# Mutating a minibinder against a DUF4258 domain-containing protein

The target is a bacterial DUF4258 domain-containing protein.

Target sequence: MNFIISAHAMQRSTERGIPREMIEEILSNPDKIIDDESGEDGQKVYQSLFTFSNEKTYLVQVFVNVSSEPLVVKTTYRTSKLNKYYES

Starting binder sequence: MSLEEIARAAIQEIADLMGERHRGFVLAYGAAILANLTSIEKFLEDLSKLYEATLGLILRDEKDERRARRLRRGLVSIVSKYFQKLIELARAMQ

Folding the sequences together gives this model.
């Protein structure tokens, strides 16, 4: 999956435990794609659950502008609070 | 953990994830990585290459979509964990 991400956004994503390889997997094989809360056309959130070897499950979200080619990844987010995933 | 200990652990976790079908490939690739383990930066590159090679095997060989998805997600989770450990090691050595 081809995408653009700024150097600053990629650095922050990696610090959060979401390296480029994980973004690639999520964009290629998302569990869900939902509309961004902004309501703007082309703004999507790609969501996937990951379980690490220590058995902690967390939600990873990739915020994407899909109006352009290649896609633009704006930011990423990781949380162990899964209620938003199940409620959406 | 030392660089060598981190590298051996990463290779072993990936081999364990991939199971009997692909364990040999991962361990053989890993042996070549370990033979050339000269720096943290070199291993970061090699781990990314091992990821790509292993992902290629999943995409080519795993016909059950649920199993393929589990393997892809497990693989990327292991890589993420060890990238974090390598970054921490590099900072500690600066």
């Amino acid at each position: 999956m081809n995408f653009i991400i700024s150097a600053h956004a990629m650095q922050r994503s990696t610090e959060r435990g979401i390296p480029r390889e994980m973004i690639e997997e999520i964009l290629s094989n998302p569990d869900k794609i939902i509309d961004d809360e902004s309501g703007e056309d082309g703004q999507k959130v790609y969501q996937s659950l990951f379980t690490f070897s220590n058995e902690k499950t967390y939600l990873v979200q990739v915020f994407v502008n899909v109006s352009s080619e290649p896609l633009v990844v704006k930011t990423t987010y990781r949380t162990s609070k899964l209620n938003k995933y199940y409620e959406s | 953990m030392s660089l060598e200990e981190i590298a051996r652990a990463a290779i072993q976790e990936i081999a364990d994830l991939m199971g009997e079908r692909h364990r040999g490939f991962v361990l053989a690739y890993g042996a070549a990585i370990l033979a050339n383990l000269t720096s943290i930066e070199k291993f970061l590159e090699d781990l990314s290459k091992l990821y790509e090679a292993t992902l290629g095997l999943i995409l080519r060989d795993e016909k059950d979509e649920r199993r393929a998805r589990r393997l892809r997600r497990g693989l990327v989770s292991i890589v993420s964990k060890y990238f974090q450990k390598l970054i921490e090691l590099a900072r500690a050595m600066q």

All structures and outcomes here are predicted by computation, and none has been measured in an experiment.

## R91D

Problem: The starting binder is the first reference, the best design so far against which a mutant is judged. Its Arg91, on helix 4, only grazes target Glu15. What does R91D do?

Solution: The prediction is essentially unchanged, so the reference stays. Asp91 makes no lasting contact with the target. This position is probably too peripheral here for a charge reversal to matter.

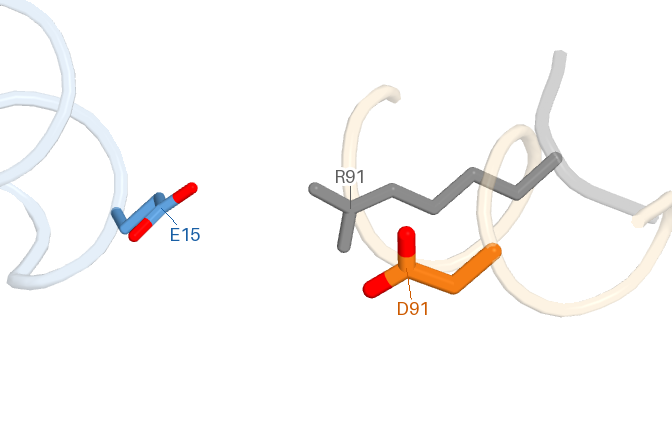
R91D near target Glu15, with the old side chain in gray, the new one in orange and the target residue in blue. The close-ups each come from a single predicted structure, whose polar contacts are dashed; the description keeps to bonds found in a majority of the models.

## V76P

Problem: Binder Val76, on helix 4, rests against target Glu21, Met22 and Phe50. How does V76P fare?

Solution: The mutant comes out behind in the prediction, and Val76 stays. It cannot be placed reliably on the target. Proline lacks a backbone amide hydrogen and probably distorts the helix where it meets the target.

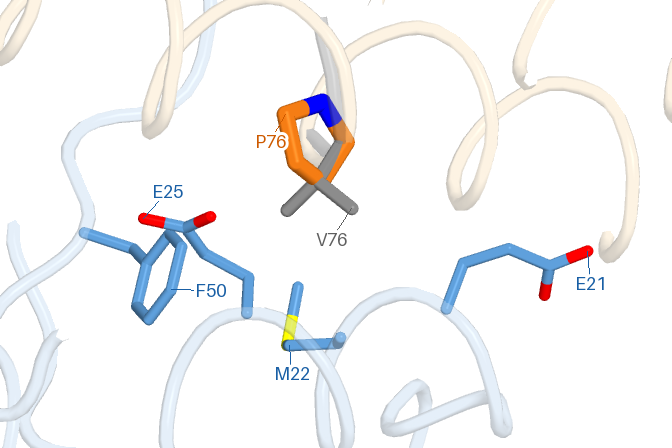
V76P overlaid on the reference pose, with target Glu21, Met22, Glu25 and Phe50.

## S77Y

Problem: Binder Ser77, on helix 4, lies against Phe52 in a target strand. What follows from S77Y?

Solution: The result is a large predicted loss, and the mutation is dropped. No dependable binding geometry emerges. A likely explanation is that tyrosine is too bulky for the space beside target Phe52.

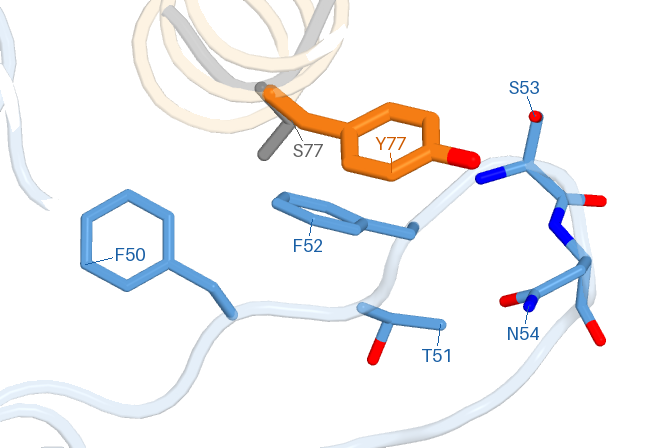
S77Y superimposed on the reference pose, with target residues Phe50 through Asn54.

## V76K and F83N

Problem: On binder helix 4, Val76 touches target Glu21, Met22 and Phe50, while Phe83 lies against target Pro19 and Glu21. What happens when V76K and F83N are made together?

Solution: Predicted affinity is much lower, so neither is kept. The mutant's placement is uncertain. Both mutations put polar groups where hydrophobic ones packed, which plausibly explains the loss, but their shares cannot be separated.

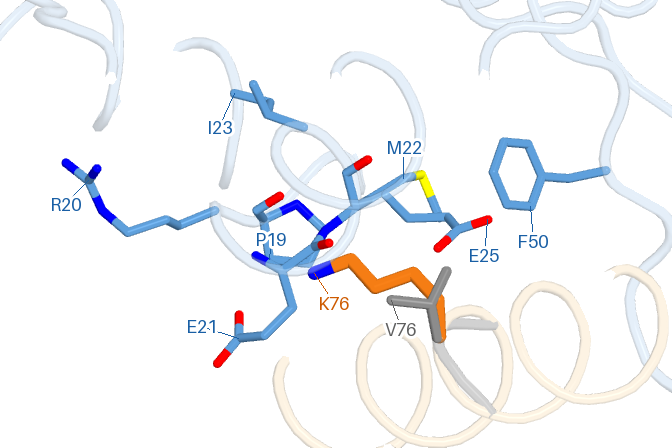
V76K overlaid on the reference pose, with nearby target residues including Glu21, Met22 and Phe50.

## K81E

Problem: Binder Lys81, on helix 4, forms a hydrogen bond with Ser53 in a target loop. What is the effect of reversing its charge with K81E?

Solution: This is a large predicted gain, and the mutant becomes the reference. Glu81 settles against target Phe52 and Ser53, hydrogen bonding to both the backbone and the side chain of Ser53. A carboxylate can accept hydrogen bonds from a backbone amide and a hydroxyl, so it probably suits this loop better than lysine's amino group, a donor.

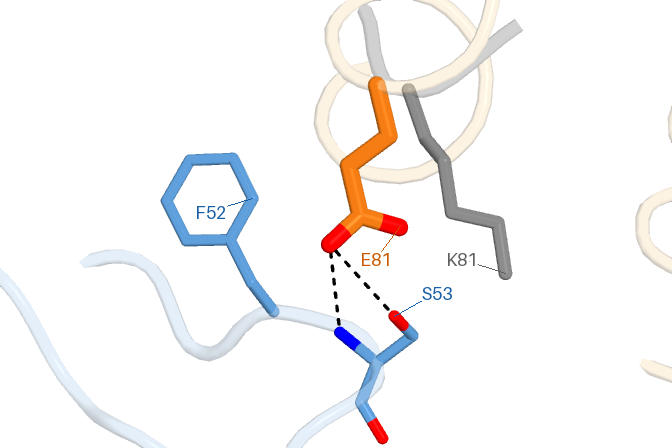
K81E beside target Phe52 and Ser53.

## Y51F and V76A

Problem: Binder Tyr51, on helix 3, leans on target Glu21, and binder Val76 meets target Glu21, Met22 and Phe50. How does the combination of Y51F and V76A compare?

Solution: It is computed to be strongly unfavorable, and the reference stands. The model gives no trustworthy arrangement of the complex. Alanine may leave a gap over target Met22 and Phe50, although removing the tyrosine hydroxyl could also contribute.

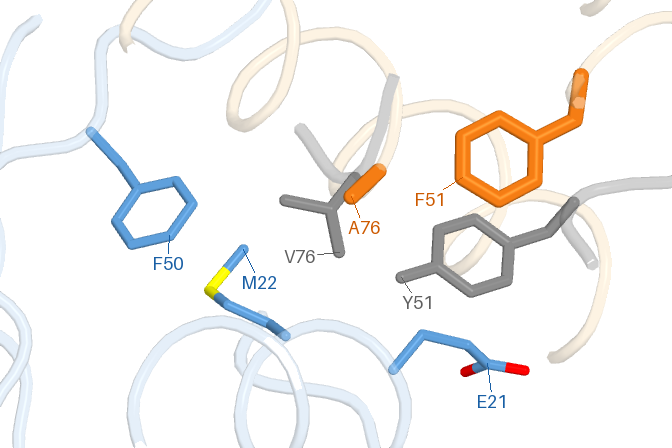
V76A and Y51F with target Glu21, Met22 and Phe50.

## S77T

Problem: Binder Ser77 still sits against target Phe52. What does adding a methyl group through S77T do?

Solution: The mutant comes out ahead in the prediction and becomes the reference, now carrying K81E and S77T. Thr77 touches the same target residue, Phe52. Its small branch may fill the space more snugly than serine without the bulk of tyrosine.

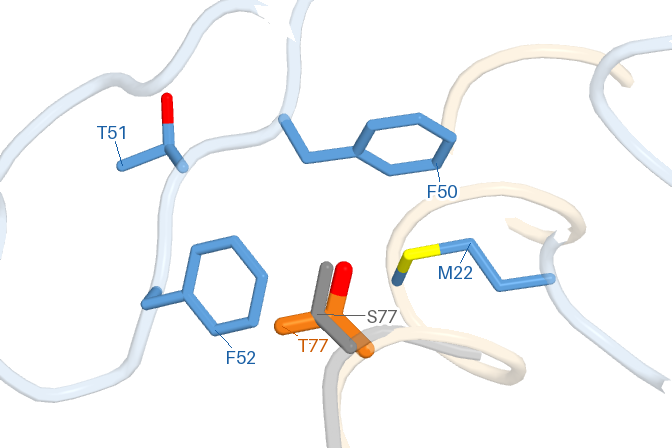
S77T with target Met22, Phe50, Thr51 and Phe52.

## Q84T

Problem: Binder Gln84, on helix 4, rests on Gly17 in a target loop. How does the shorter side chain of Q84T fare?

Solution: Predicted affinity is about the same, and Gln84 is retained. Thr84 only brushes target Gly17, which suggests that close packing here contributes little.

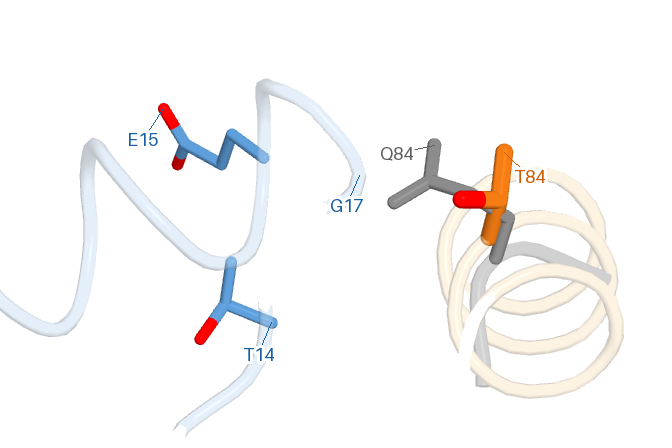
Q84T near target Thr14, Glu15 and Gly17.

## R69K

Problem: Binder Arg69, on helix 4, forms a salt bridge with Asp31 in a target strand. What does R69K change?

Solution: The mutant is about level with the reference in the prediction and is not carried forward. Lys69 keeps the salt bridge to target Asp31, so either positive side chain seems adequate. Nearby, binder Arg73 gains a hydrogen bond to target Ser48.

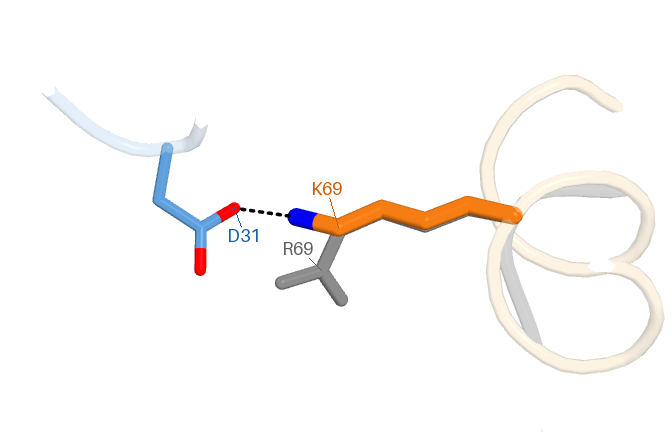
R69K beside target Asp31.

## E81K and Q84E

Problem: Binder Glu81 lies against target Phe52 and Ser53 and hydrogen bonds to the latter, while binder Gln84 touches target Gly17. What results from pairing E81K with Q84E?

Solution: The pair falls far behind in the prediction and is discarded. Lys81 has no persistent target contact. Binder Glu84 forms a salt bridge with target Arg78, and binder Arg73 gains one with target Glu25, but these do not compensate. Given the earlier effect of K81E alone, losing Glu81 is the likely cause.

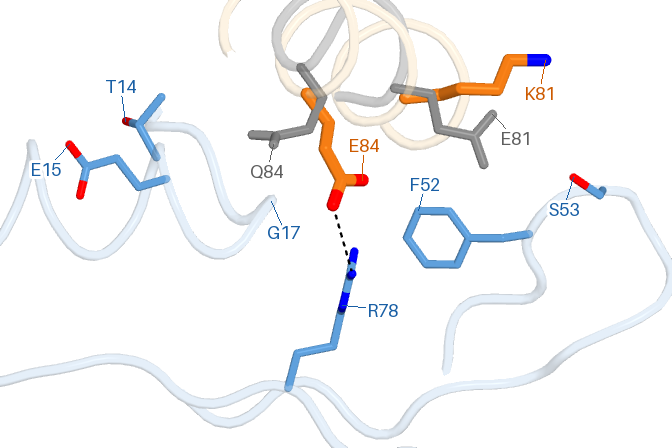
Q84E and E81K with target residues including Gly17, Phe52, Ser53 and Arg78.

## E52Y and S80A

Problem: Binder Glu52, on helix 3, sits near the like charge of target Glu24. Binder Ser80, on helix 4, touches target Pro19 and hydrogen bonds to the backbone of target Gly17. How do E52Y and S80A fare together?

Solution: Predicted affinity is higher, and both mutations join the reference. Tyr52 lies along target Glu21 and Glu24 and hydrogen bonds to Glu24. Ala80 keeps the contact with target Pro19 but gives up the hydrogen bond. Replacing charge repulsion with packing and hydrogen bonding is a plausible source of the gain, though neither mutation is tested alone.

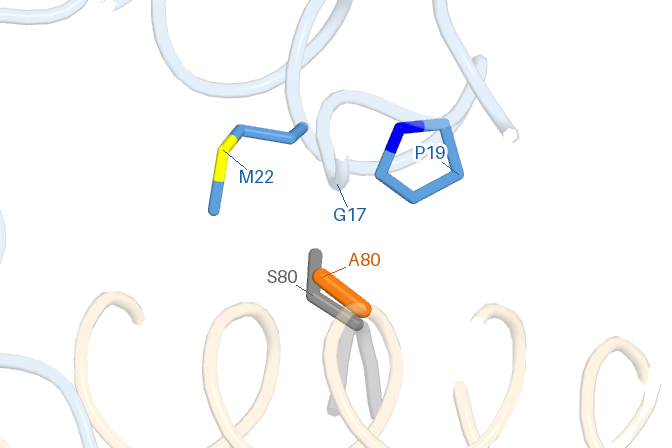
S80A with target Gly17, Pro19 and Met22.

## R69F and R73F

Problem: Binder Arg69 and Arg73, on helix 4, both form salt bridges with target Asp31. Arg73 also rests on target Phe50 and hydrogen bonds to the backbone of target Asn29 and Leu49. What do R69F and R73F do together?

Solution: They bring a large predicted loss, and both arginines stay. The model cannot settle on a bound position. Phenylalanine offers neither charge nor side-chain hydrogen bonds, so the polar network around target Asp31 probably fails.

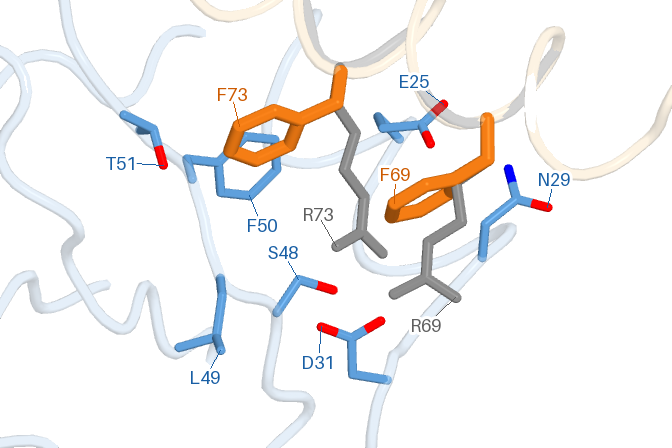
R73F and R69F overlaid on the reference pose, with target residues including Asn29, Asp31, Leu49 and Phe50.

## R73E

Problem: Binder Arg73 engages target Asp31, Phe50 and the backbone of Asn29 and Leu49. With binder Arg69 left in place, what does R73E do?

Solution: The mutation is computed to be highly unfavorable and is rejected. No reliable pose is found. Glutamate would be expected to repel target Asp31 and cannot donate hydrogen bonds to backbone carbonyls, which points to Arg73 as an anchor in its own right.

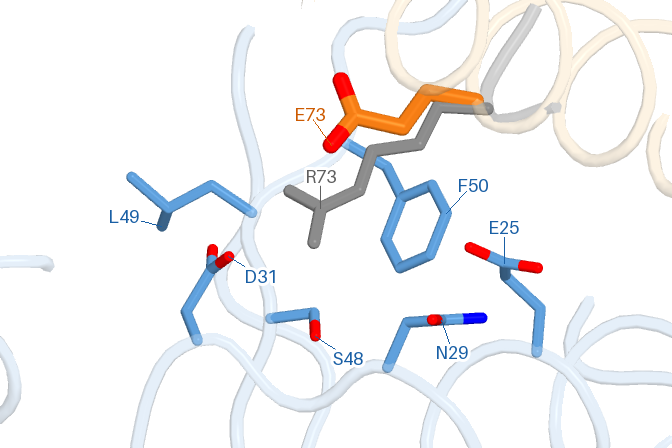
R73E superimposed on the reference pose, with target residues including Glu25, Asn29, Asp31 and Phe50.

## F83Y

Problem: The ring of binder Phe83 lies against target Pro19 and Glu21. What comes of adding a hydroxyl with F83Y?

Solution: The prediction hardly moves, so Phe83 remains. Tyr83 keeps the ring's contacts, reaches target Thr14 and hydrogen bonds to target Glu21. The added contacts bring no clear benefit, perhaps because the new hydrogen bond merely replaces one with water.

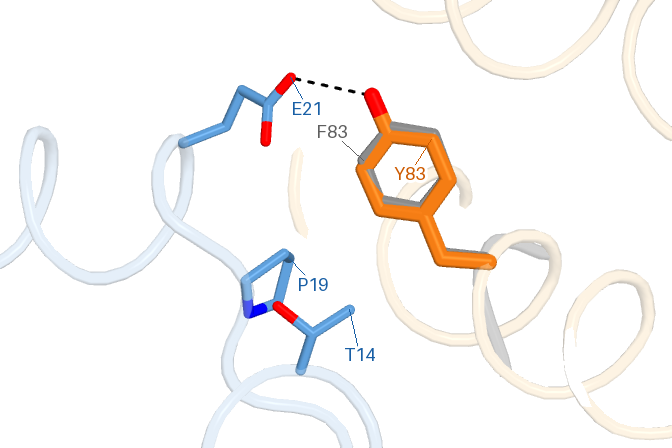
F83Y with target Thr14, Pro19 and Glu21.

## Y52I

Problem: Binder Tyr52 lies along target Glu21 and Glu24, with a hydrogen bond to Glu24. How does Y52I compare?

Solution: Predicted affinity is lower, and Tyr52 is kept. Ile52 holds no consistent contact with the target, probably because it lacks tyrosine's reach and hydroxyl. This supports a contribution from Tyr52 itself, while leaving the effect of S80A unresolved.

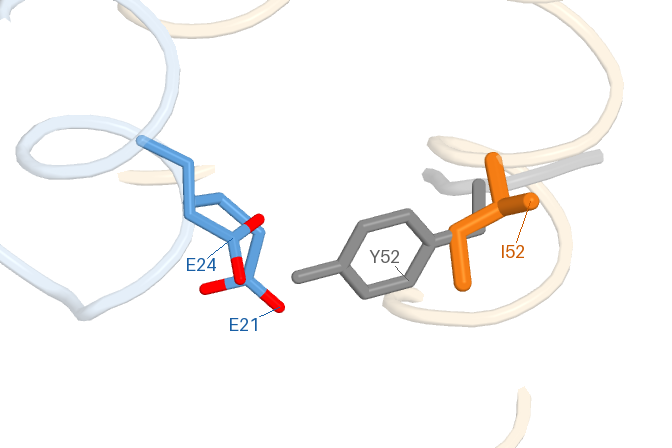
Y52I near target Glu21 and Glu24.

## T77Y

Problem: Binder Thr77 touches target Phe52, as does binder Glu81 one helical turn away. What does T77Y do in this setting?

Solution: The mutant comes out far behind in the prediction, and Thr77 stays. Tyr77 presses against target Thr51, Phe52 and Ser53 and hydrogen bonds to the backbone of Phe52 and Ser53. Meanwhile, binder Glu81 loses its packing against those residues and its bond to the Ser53 backbone. Tyrosine seems to crowd out a valuable neighbor, but it is also unfavorable alongside Lys81, so its bulk is probably a more general problem.

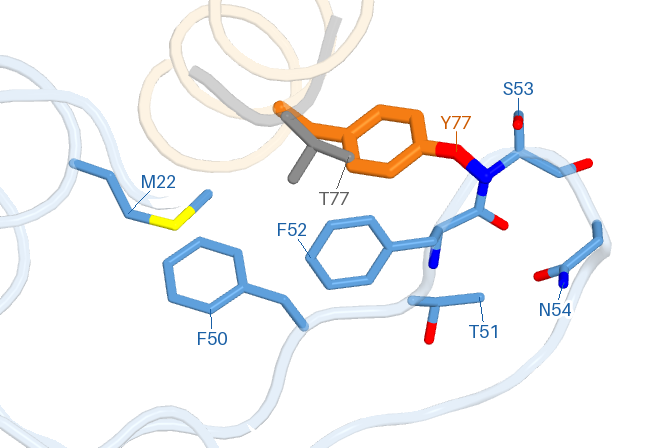
T77Y with target Met22 and Phe50 through Asn54.

## R72H

Problem: Binder Arg72, on helix 4, lies against target Glu25 and forms a salt bridge with it. What is the effect of R72H?

Solution: The change is computed to be roughly neutral, and the reference stands. His72 still touches target Glu25 without the salt bridge, while binder Arg73 gains both packing and a salt bridge there, which may compensate. Binder Arg69 trades its bridge to target Asp31 for contact with Asn29. Binder Val76 also loses touch with target Phe50, and binder Gln84 loses a hydrogen bond to the backbone of target Glu15.

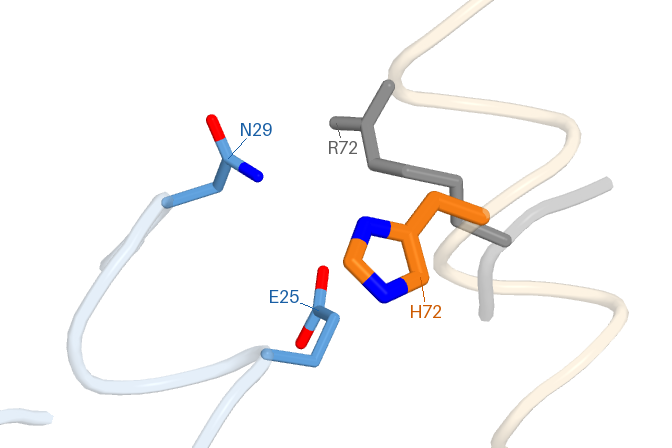
R72H with target Glu25 and Asn29.

## R72L

Problem: The reference retains Arg72, with its packing and salt bridge to target Glu25. How does R72L fare?

Solution: A large predicted loss follows, and the mutation is not adopted. Its binding geometry is uncertain. Since histidine is tolerated, the missing salt bridge alone is an unlikely explanation. Target Glu25 may need a polar neighbor, which arginine and histidine provide and leucine does not.

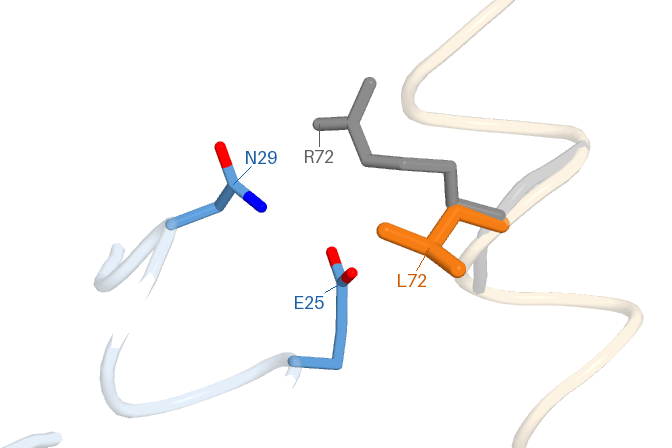
R72L overlaid on the reference pose, with target Glu25 and Asn29.

## The final design: E52Y, S77T, S80A and K81E

The best design in the series has this sequence: MSLEEIARAAIQEIADLMGERHRGFVLAYGAAILANLTSIEKFLEDLSKLYYATLGLILRDEKDERRARRLRRGLVTIVAEYFQKLIELARAMQ

It comes out far ahead of the starting binder in the prediction, and its interface, formed by helices 3 and 4, is modelled with confidence.

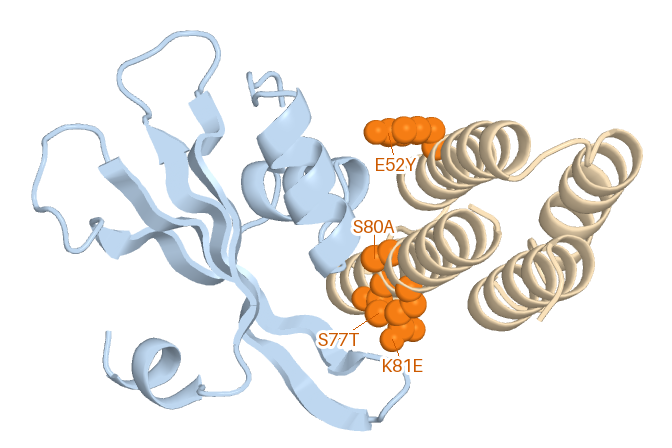
The whole final complex, with the target in pale blue, the binder in pale orange and the side chains that differ from the start as orange spheres.

## What this target wants from a binder

The predictions favor a helix 4 with compact packing between polar anchors. On one side, binder Arg73 engages target Asp31, Phe50 and the nearby backbone, supported by arginine or lysine at position 69 and arginine or histidine at 72. On the other, binder Glu81 hydrogen bonds to target Ser53 and gives the largest predicted gain.

Between them, the favored binder residues are Val76 against target Met22 and Phe50, Thr77 against target Phe52, and a small residue such as Ala80 against target Pro19. Either phenylalanine or tyrosine serves at binder position 83. On helix 3, Ser48 and Tyr51 meet target Glu21, and Tyr52 is preferred beside target Glu24. Binder positions 84 and 91 tolerate the single mutations tried.

The predictions argue against proline at binder position 76, tyrosine at 77, leucine at 72, glutamate at 73, lysine at 81 and isoleucine at 52. Lysine or alanine at 76, asparagine at 83 and phenylalanine at 69 and 73 are also suspect, although they appear only in double mutants. Extra contacts alone do not ensure higher predicted affinity, particularly when they come at the expense of Glu81.